# Nanobody design review: a FeoA-like target

The nanobody covered a largely β-strand surface on the ferrous iron transporter FeoA-like domain-containing protein from Candidatus Izimaplasma. This surface combined a leucine-rich patch, exposed backbone and several charged side chains, with helices along one side.

Target sequence: MNITDLNKFDKAVIVAFNGIGKEFRSRLMDMGIYENAHVVLLNKLSFGSLYLIEVDDIEICMRKADAIKIEVQK

Starting nanobody (VHH) sequence: QVQLQESGGGLVQAGDSLRLSCTTSGSTSDIDVMGWFRQAPGEEREFGASIIGNEYTKYADSVKGRFTISRDNAKNTVYLQMNSLKAEDTAVYYCAAGSSLNLEDENAYDYWGQGTQVTVSS

Modelled complex:
Amino acid sequence: MNITDLNKFDKAVIVAFNGIGKEFRSRLMDMGIYENAHVVLLNKLSFGSLYLIEVDDIEICMRKADAIKIEVQK
Amino acid sequence: QVQLQESGGGLVQAGDSLRLSCTTSGSTSDIDVMGWFRQAPGEEREFGASIIGNEYTKYADSVKGRFTISRDNAKNTVYLQMNSLKAEDTAVYYCAAGSSLNLEDENAYDYWGQGTQVTVSS
């Protein structure tokens, strides 16, 4: 499952990044998004086109196309 | 290319209100988040507030309850309503914009205005 499969306030662990180039992977890490991080889905915004997540008390907004690439496990 | 232009800064007394505006021009297809940052003399720029669409707002603790960020999509304008101003609110206020971001990290915002000075005298 990926971030877009979560419901509001679901908690999950990031287990993999799928279809992610090294440059984008580095950008995700700069935003605090890393493997084994605990993530909470705070909201789905703009009719499901934007996903607001929380990682280590940091709030991060991402587009659906990016959120799909982030594999999680409940 | 996105350009941001702030307006509405000025000199006010402690306890006064002031509304800042930020007008966006150019393509907005790569903008999901808009925000306000501020920089006092001799200090690093700090997060003030951010808005996603008209649906979600985030505030720094130092301004929560006093400042309100809002958006008028018809005018491509984001506002910062600042109430109960204090001398410590004196700073240059910058409008910022970007996509897929850490909402509080200035380095995650791609586009910046030139800033507008707000001075609060006691």
């Amino acid at each position: 499952m990926n971030i877009t499969d979560l419901n509001k306030f679901d908690k999950a662990v990031i287990v993999a990044f799928n279809g992610i180039g090294k440059e984008f992977r580095s950008r995700l890490m700069d935003m605090g998004i890393y493997e084994n991080a605990h993530v909470v889905l705070l909201n789905k915004l703009s009719f499901g086109s934007l996903y607001l997540i929380e990682v280590d008390d940091i709030e991060i907004c991402m587009r659906k196309a990016d959120a799909i690439k982030i594999e999680v496990q409940k | 290319q996105v350009q941001l232009q702030e307006s509405g800064g000025g000199l006010v007394q402690a306890g006064d209100s002031l509304r800042l505006s930020c007008t966006t021009s150019g393509s907005t297809s790569d903008i999901d988040v808009m925000g306000w940052f501020r920089q006092a003399p001799g200090e690093e720029r700090e997060f003030g507030a951010s808005i996603i669409g008209n649906e979600y707002t985030k505030y720094a603790d130092s301004v929560k309850g006093r400042f309100t960020i809002s958006r008028d999509n018809a005018k491509n304008t984001v506002y910062l309503q600042m109430n109960s101003l204090k001398a410590e609110d004196t700073a240059v206020y910058y409008c910022a914009a970007g996509s897929s971001l850490n909402l509080e990290d200035e380095n995650a915002y791609d586009y910046w205005g030139q800033g507008t000075q707000v001075t609060v005298s006691s």

All structures and binding effects here were computed rather than measured, and may not hold in an experiment. Numbering is sequential along each chain and follows no antibody scheme.

In the starting model, the binder's CDR1 lay against target L50, C61 and R63, and CDR2 covered target L45, L52 and E59. CDR3 followed the target strand from I58 to R63 and reached helical R27. Each design was built on, and compared with, the current lead, meaning the best design up to that point.

## E104A

The E104A variant was predicted to bind more weakly than the starting design, which remained the lead. Neither glutamate nor alanine at this CDR3 position touched the target consistently, so the contacts did not explain the loss.

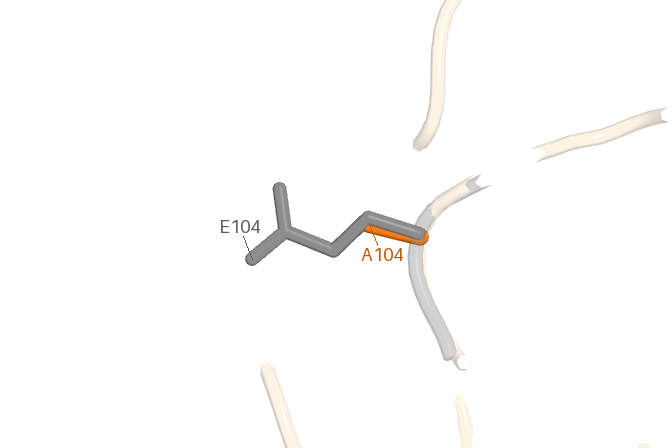
Binder E104A, with the old side chain gray and the new one orange; target residues, blue in the close-ups, are too distant to appear here. Each close-up shows one of several predicted models, with close polar atoms joined by dashes; the text counts only contacts that most of the models share.

## E55V and Y56R

The E55V and Y56R replacements severely compromised predicted affinity and were dropped. Both original CDR2 residues had rested against target L45. Binder E55 had also hydrogen-bonded to the backbone of target S46, while binder Y56 met target L52 and hydrogen-bonded to target E59. The variant could not be placed reliably. Arginine might seem a natural partner for glutamate, but the pair probably sacrificed a useful mix of packing and polar contacts.

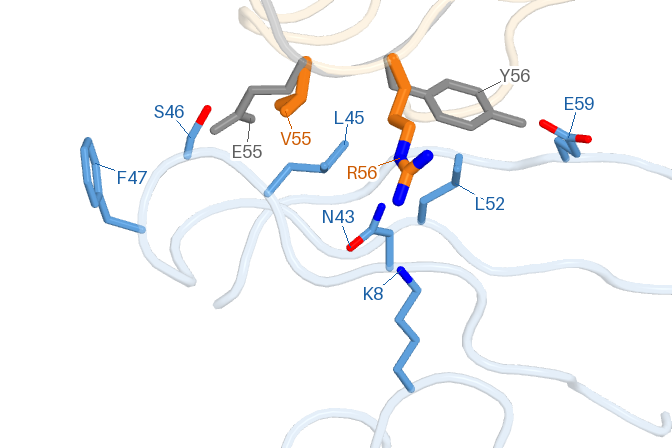
Binder E55V and Y56R, laid onto the earlier pose, near target L45, S46, L52 and E59.

## L103T

Once L103T was made, the modelled interaction was undermined, so leucine stayed. In CDR3, binder L103 had lain against target E59 and shared a backbone hydrogen bond with it. No dependable binding geometry emerged for the variant. The shorter, β-branched threonine may have supported this strand pairing less well.

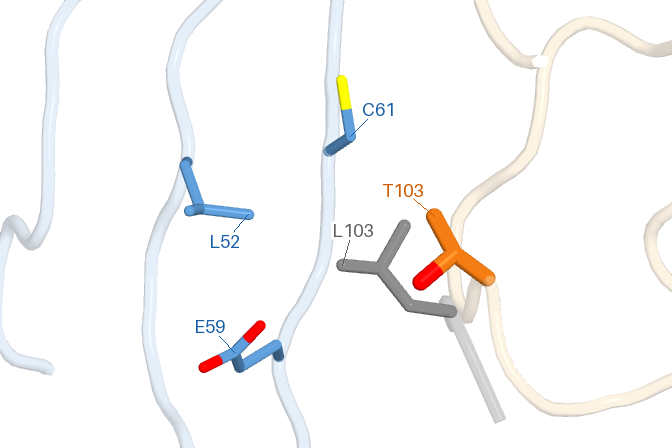
Binder L103T beside target L52, E59 and C61.

## D30S and L101A

Predicted affinity following D30S and L101A turned out lower, and the pair was set aside. Binder position 30 in CDR1 only grazed target R63 before and after, and binder A101 in CDR3 kept the backbone hydrogen bond with target C61. Nearby, binder D32 lost its packing against target R63. That may have contributed, although neither replacement could be singled out.

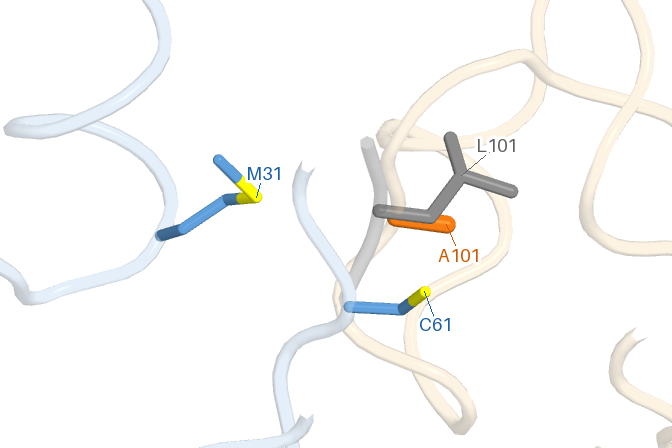
Binder L101A beside target M31 and C61.

## S100A and L103P

After S100A and L103P, the binder showed a loss in computed affinity, and the current lead stood. Binder S100 had contacted target M62 and formed hydrogen bonds with target R27 and the R63 backbone, while binder L103 paired with target E59. The variant's placement was uncertain. Alanine lacks a hydroxyl and proline lacks a backbone NH, so either could have disturbed the hydrogen bonding of CDR3.

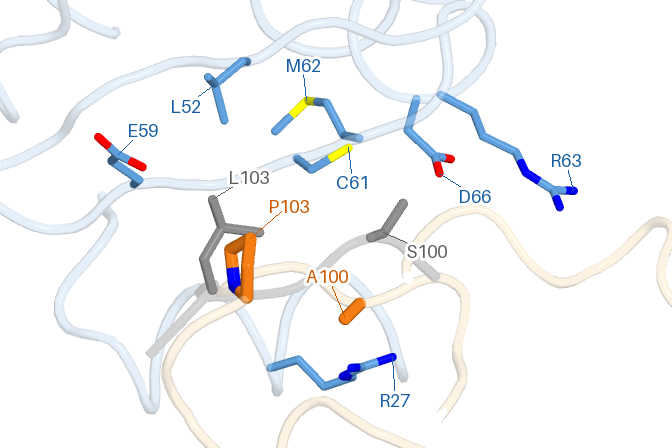
Binder S100A and L103P with target R27, E59, C61, M62 and R63.

## I31L and I52R

The I31L and I52R variant was predicted to bind far more weakly than the current lead and was discarded. Binder I31 in CDR1 had only brushed target R63, whereas binder I52 in CDR2 had sat against target L45 and C61. Putting a long, charged arginine on that nonpolar patch seemed the likelier cause, but the replacements came together and yielded no trustworthy pose.

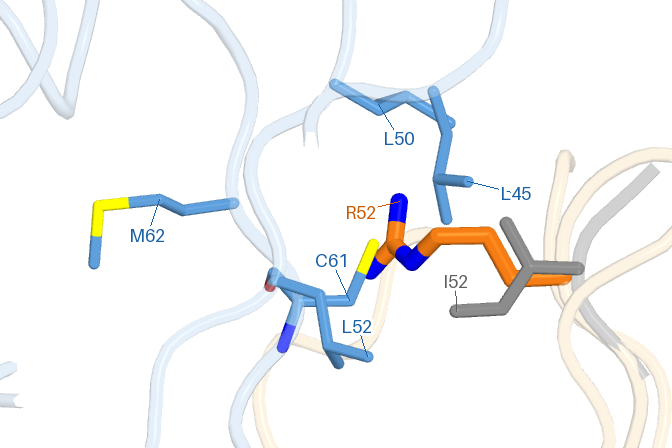
Binder I52R, laid onto the earlier pose, near target L45, L50, L52 and C61.

## S100Y

The S100Y replacement compromised predicted affinity and was not kept. Serine's hydrogen bonds and its contact with target M62 gave way to glancing contacts with target R27 and C61. Binder L103 also stopped packing against target E59, suggesting that the bulky ring had shifted CDR3.

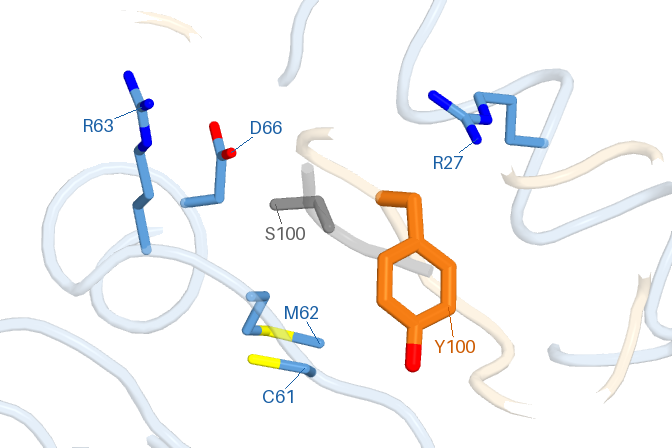
Binder S100Y among target R27, C61, M62, R63 and D66.

## S100N

Once S100N was made, the modelled interaction was strengthened, and this design became the current lead. Asparagine kept the hydrogen bond to the backbone of target R63 and added one to target D66, although serine's contacts with target R27 and M62 were absent from this model. The longer amide side chain plausibly helped by bridging the target's strand and helix.

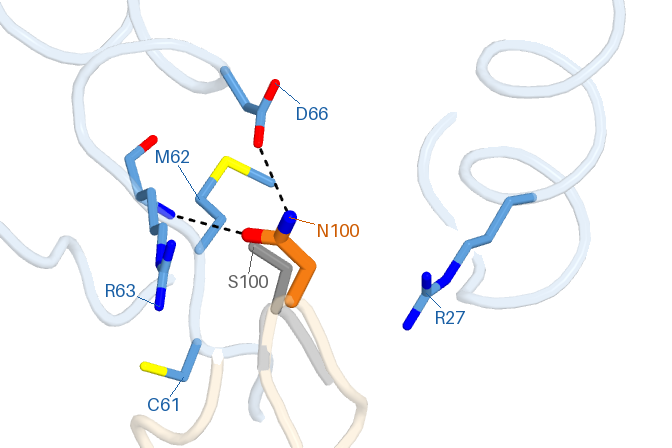
Binder S100N among target R27, C61, M62, R63 and D66.

## G53T and S99N

Predicted affinity following G53T and S99N turned out higher, and both were carried forward. In CDR2, binder T53 lightly touched target S46 and L50, where glycine had made no lasting contact. In CDR3, binder N99 settled against target R63, which serine had only skimmed. Both larger side chains may have filled gaps, but their contributions were not separated.

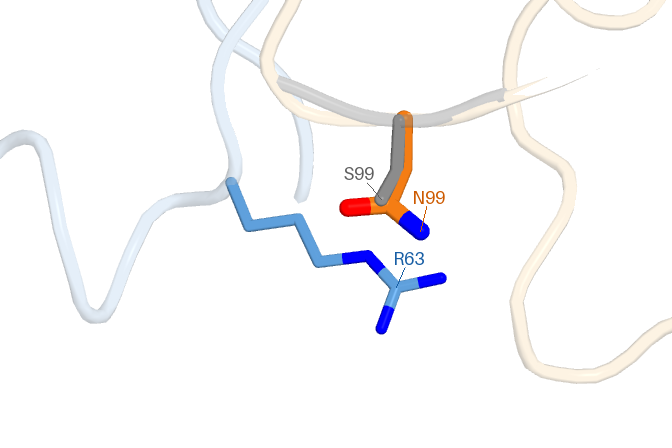
Binder S99N beside target R63.

## D30S and A108S

After D30S and A108S, the binder showed a gain in computed affinity, and both joined the current lead. Binder position 30 remained at the fringe of target R63. In CDR3, binder S108 hydrogen-bonded through its backbone to target R27, whereas alanine had had no steady partner. Since that bond did not use the new hydroxyl, a change in loop position may have helped. Neither replacement was tested alone.

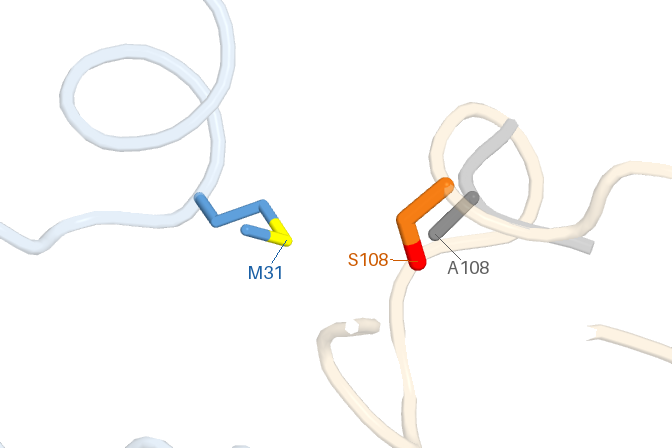
Binder A108S near target M31.

## N100A

The N100A variant was predicted to bind far more weakly than the current lead, so asparagine stayed. In that lead, binder N100 touched target M62 and hydrogen-bonded to target R27, D66 and the R63 backbone. Alanine merely grazed target C61. Binder N99 also lost its packing against target R63, and a backbone hydrogen bond to that arginine moved from binder S29 to S30. The amide appeared to anchor this whole region.

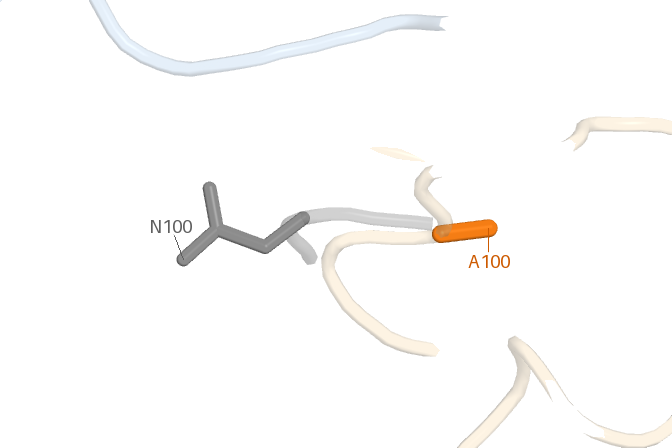
Binder N100A, with the old binder laid onto the new pose and no target residue close enough to draw.

## Y56L and L103Y

The Y56L and L103Y replacements reduced predicted affinity and were dropped. Binder L56 lost tyrosine's hydrogen bond to target E59 and scarcely reached target L45 and L52. Binder Y103 touched and hydrogen-bonded to target E59, but the backbone pairing was gone. Binder I52 and K58 lost packing against target C61 and E59, respectively. A new hydrogen bond from binder E55 to target S46 apparently did not compensate.

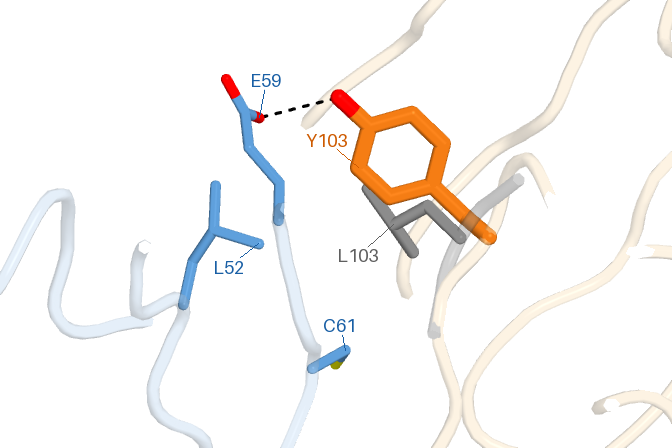
Binder L103Y beside target L52, E59 and C61.

## N99S and L101A

Once N99S and L101A were made, the modelled interaction was about as strong as in the current lead, which was retained. Binder S99 still lay against target R63 but lacked the backbone hydrogen bond that N99 had made to target R27. Binder A101 preserved the backbone pairing with target C61. Binder N100 and N102 gained contacts with target M31, perhaps offsetting any loss.

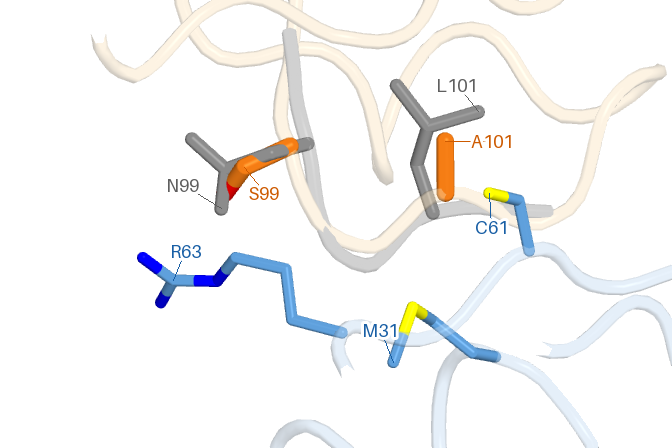
Binder N99S and L101A with target M31, C61 and R63.

## T53M and N100Y

Predicted affinity following T53M and N100Y turned out far lower, and neither was kept. Binder M53 pressed more closely on target L50 than threonine had. Binder Y100 lay against target F24, R27 and M62 and paired with the backbone of target C61. However, asparagine's hydrogen bonds disappeared, as did the packing of binder N99 against target R63. The added nonpolar contact seemed a poor substitute for that polar network.

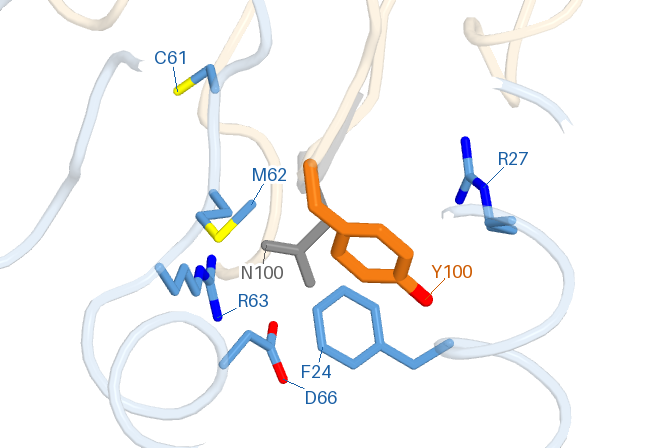
Binder N100Y among target F24, R27, C61, M62, R63 and D66.

## I52Y

After I52Y, the binder showed a large loss in computed affinity, and isoleucine stayed. Binder I52 had nestled among target L45, L52 and C61, while the tyrosine variant found no convincing pose. The ring was probably too large, or its hydroxyl too polar, for this spot.

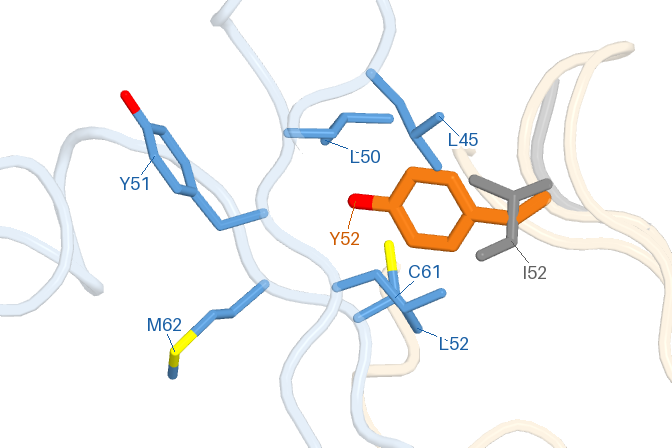
Binder I52Y, laid onto the earlier pose, near target L45, L50, L52 and C61.

## I52N and D110Q

The I52N and D110Q variant was predicted to bind far more weakly than the current lead and was discarded. It put a polar amide where binder I52 had met target L45, L52 and C61, and removed the charge behind the salt bridge from binder D110 in CDR3 to target R27. Either could have been costly, and the variant's pose was too uncertain to interpret.

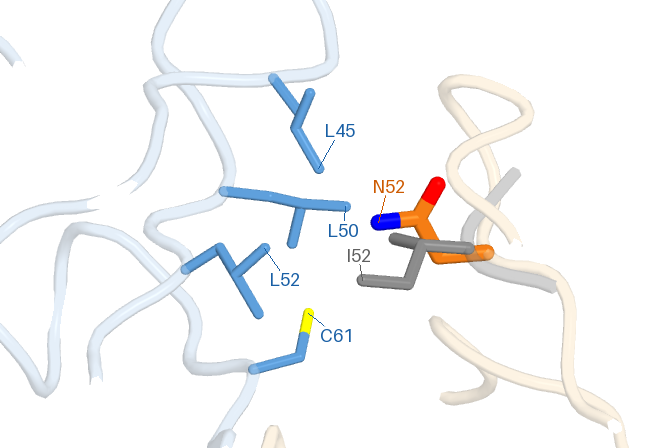
Binder I52N, laid onto the earlier pose, near target L45, L50, L52 and C61.

## The resulting design: D30S, G53T, S99N, S100N and A108S

The best design carried these five replacements. It was predicted to bind far better than the starting nanobody, and its interface was modelled with confidence.

Final sequence: QVQLQESGGGLVQAGDSLRLSCTTSGSTSSIDVMGWFRQAPGEEREFGASIITNEYTKYADSVKGRFTISRDNAKNTVYLQMNSLKAEDTAVYYCAAGNNLNLEDENSYDYWGQGTQVTVSS

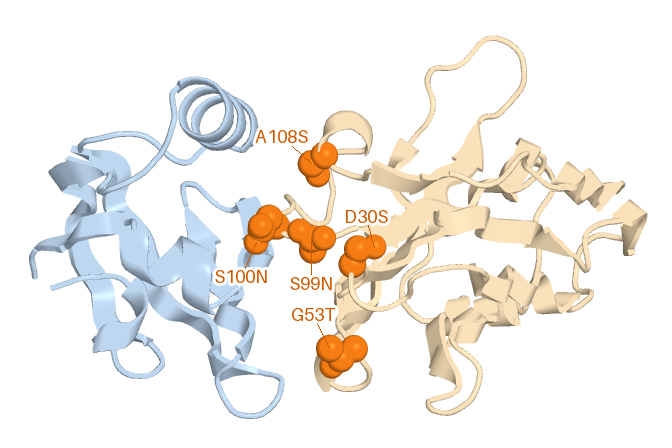
The whole final complex, with the target pale blue, the binder pale orange and the side chains that differ from the start as orange spheres.

## What this target wanted from a binder

The predictions favored a CDR3 that paired with the backbone of target C61 and E59 through binder positions 101 and 103. Leucine fared best at 103, while evidence for alanine at 101 was mixed. The clearest preference was asparagine at binder position 100, linking target D66 and the R63 backbone. Serine, alanine and tyrosine all did worse there.

In CDR2, the models favored compact, aliphatic I52 on the target's leucine patch, with binder E55 and Y56 supplying both packing and hydrogen bonds. Binder D32, K58 and D110 formed salt bridges with target R63, E59 and R27, respectively, though none was probed alone. Small polar residues at binder positions 30, 53, 99 and 108 were supported only as pairs.

The predictions argued against bulky, charged or polar residues at binder position 52, and against trading the polar network at position 100 for extra bulk. They also favored keeping binder E104, despite its lack of steady contact with the target.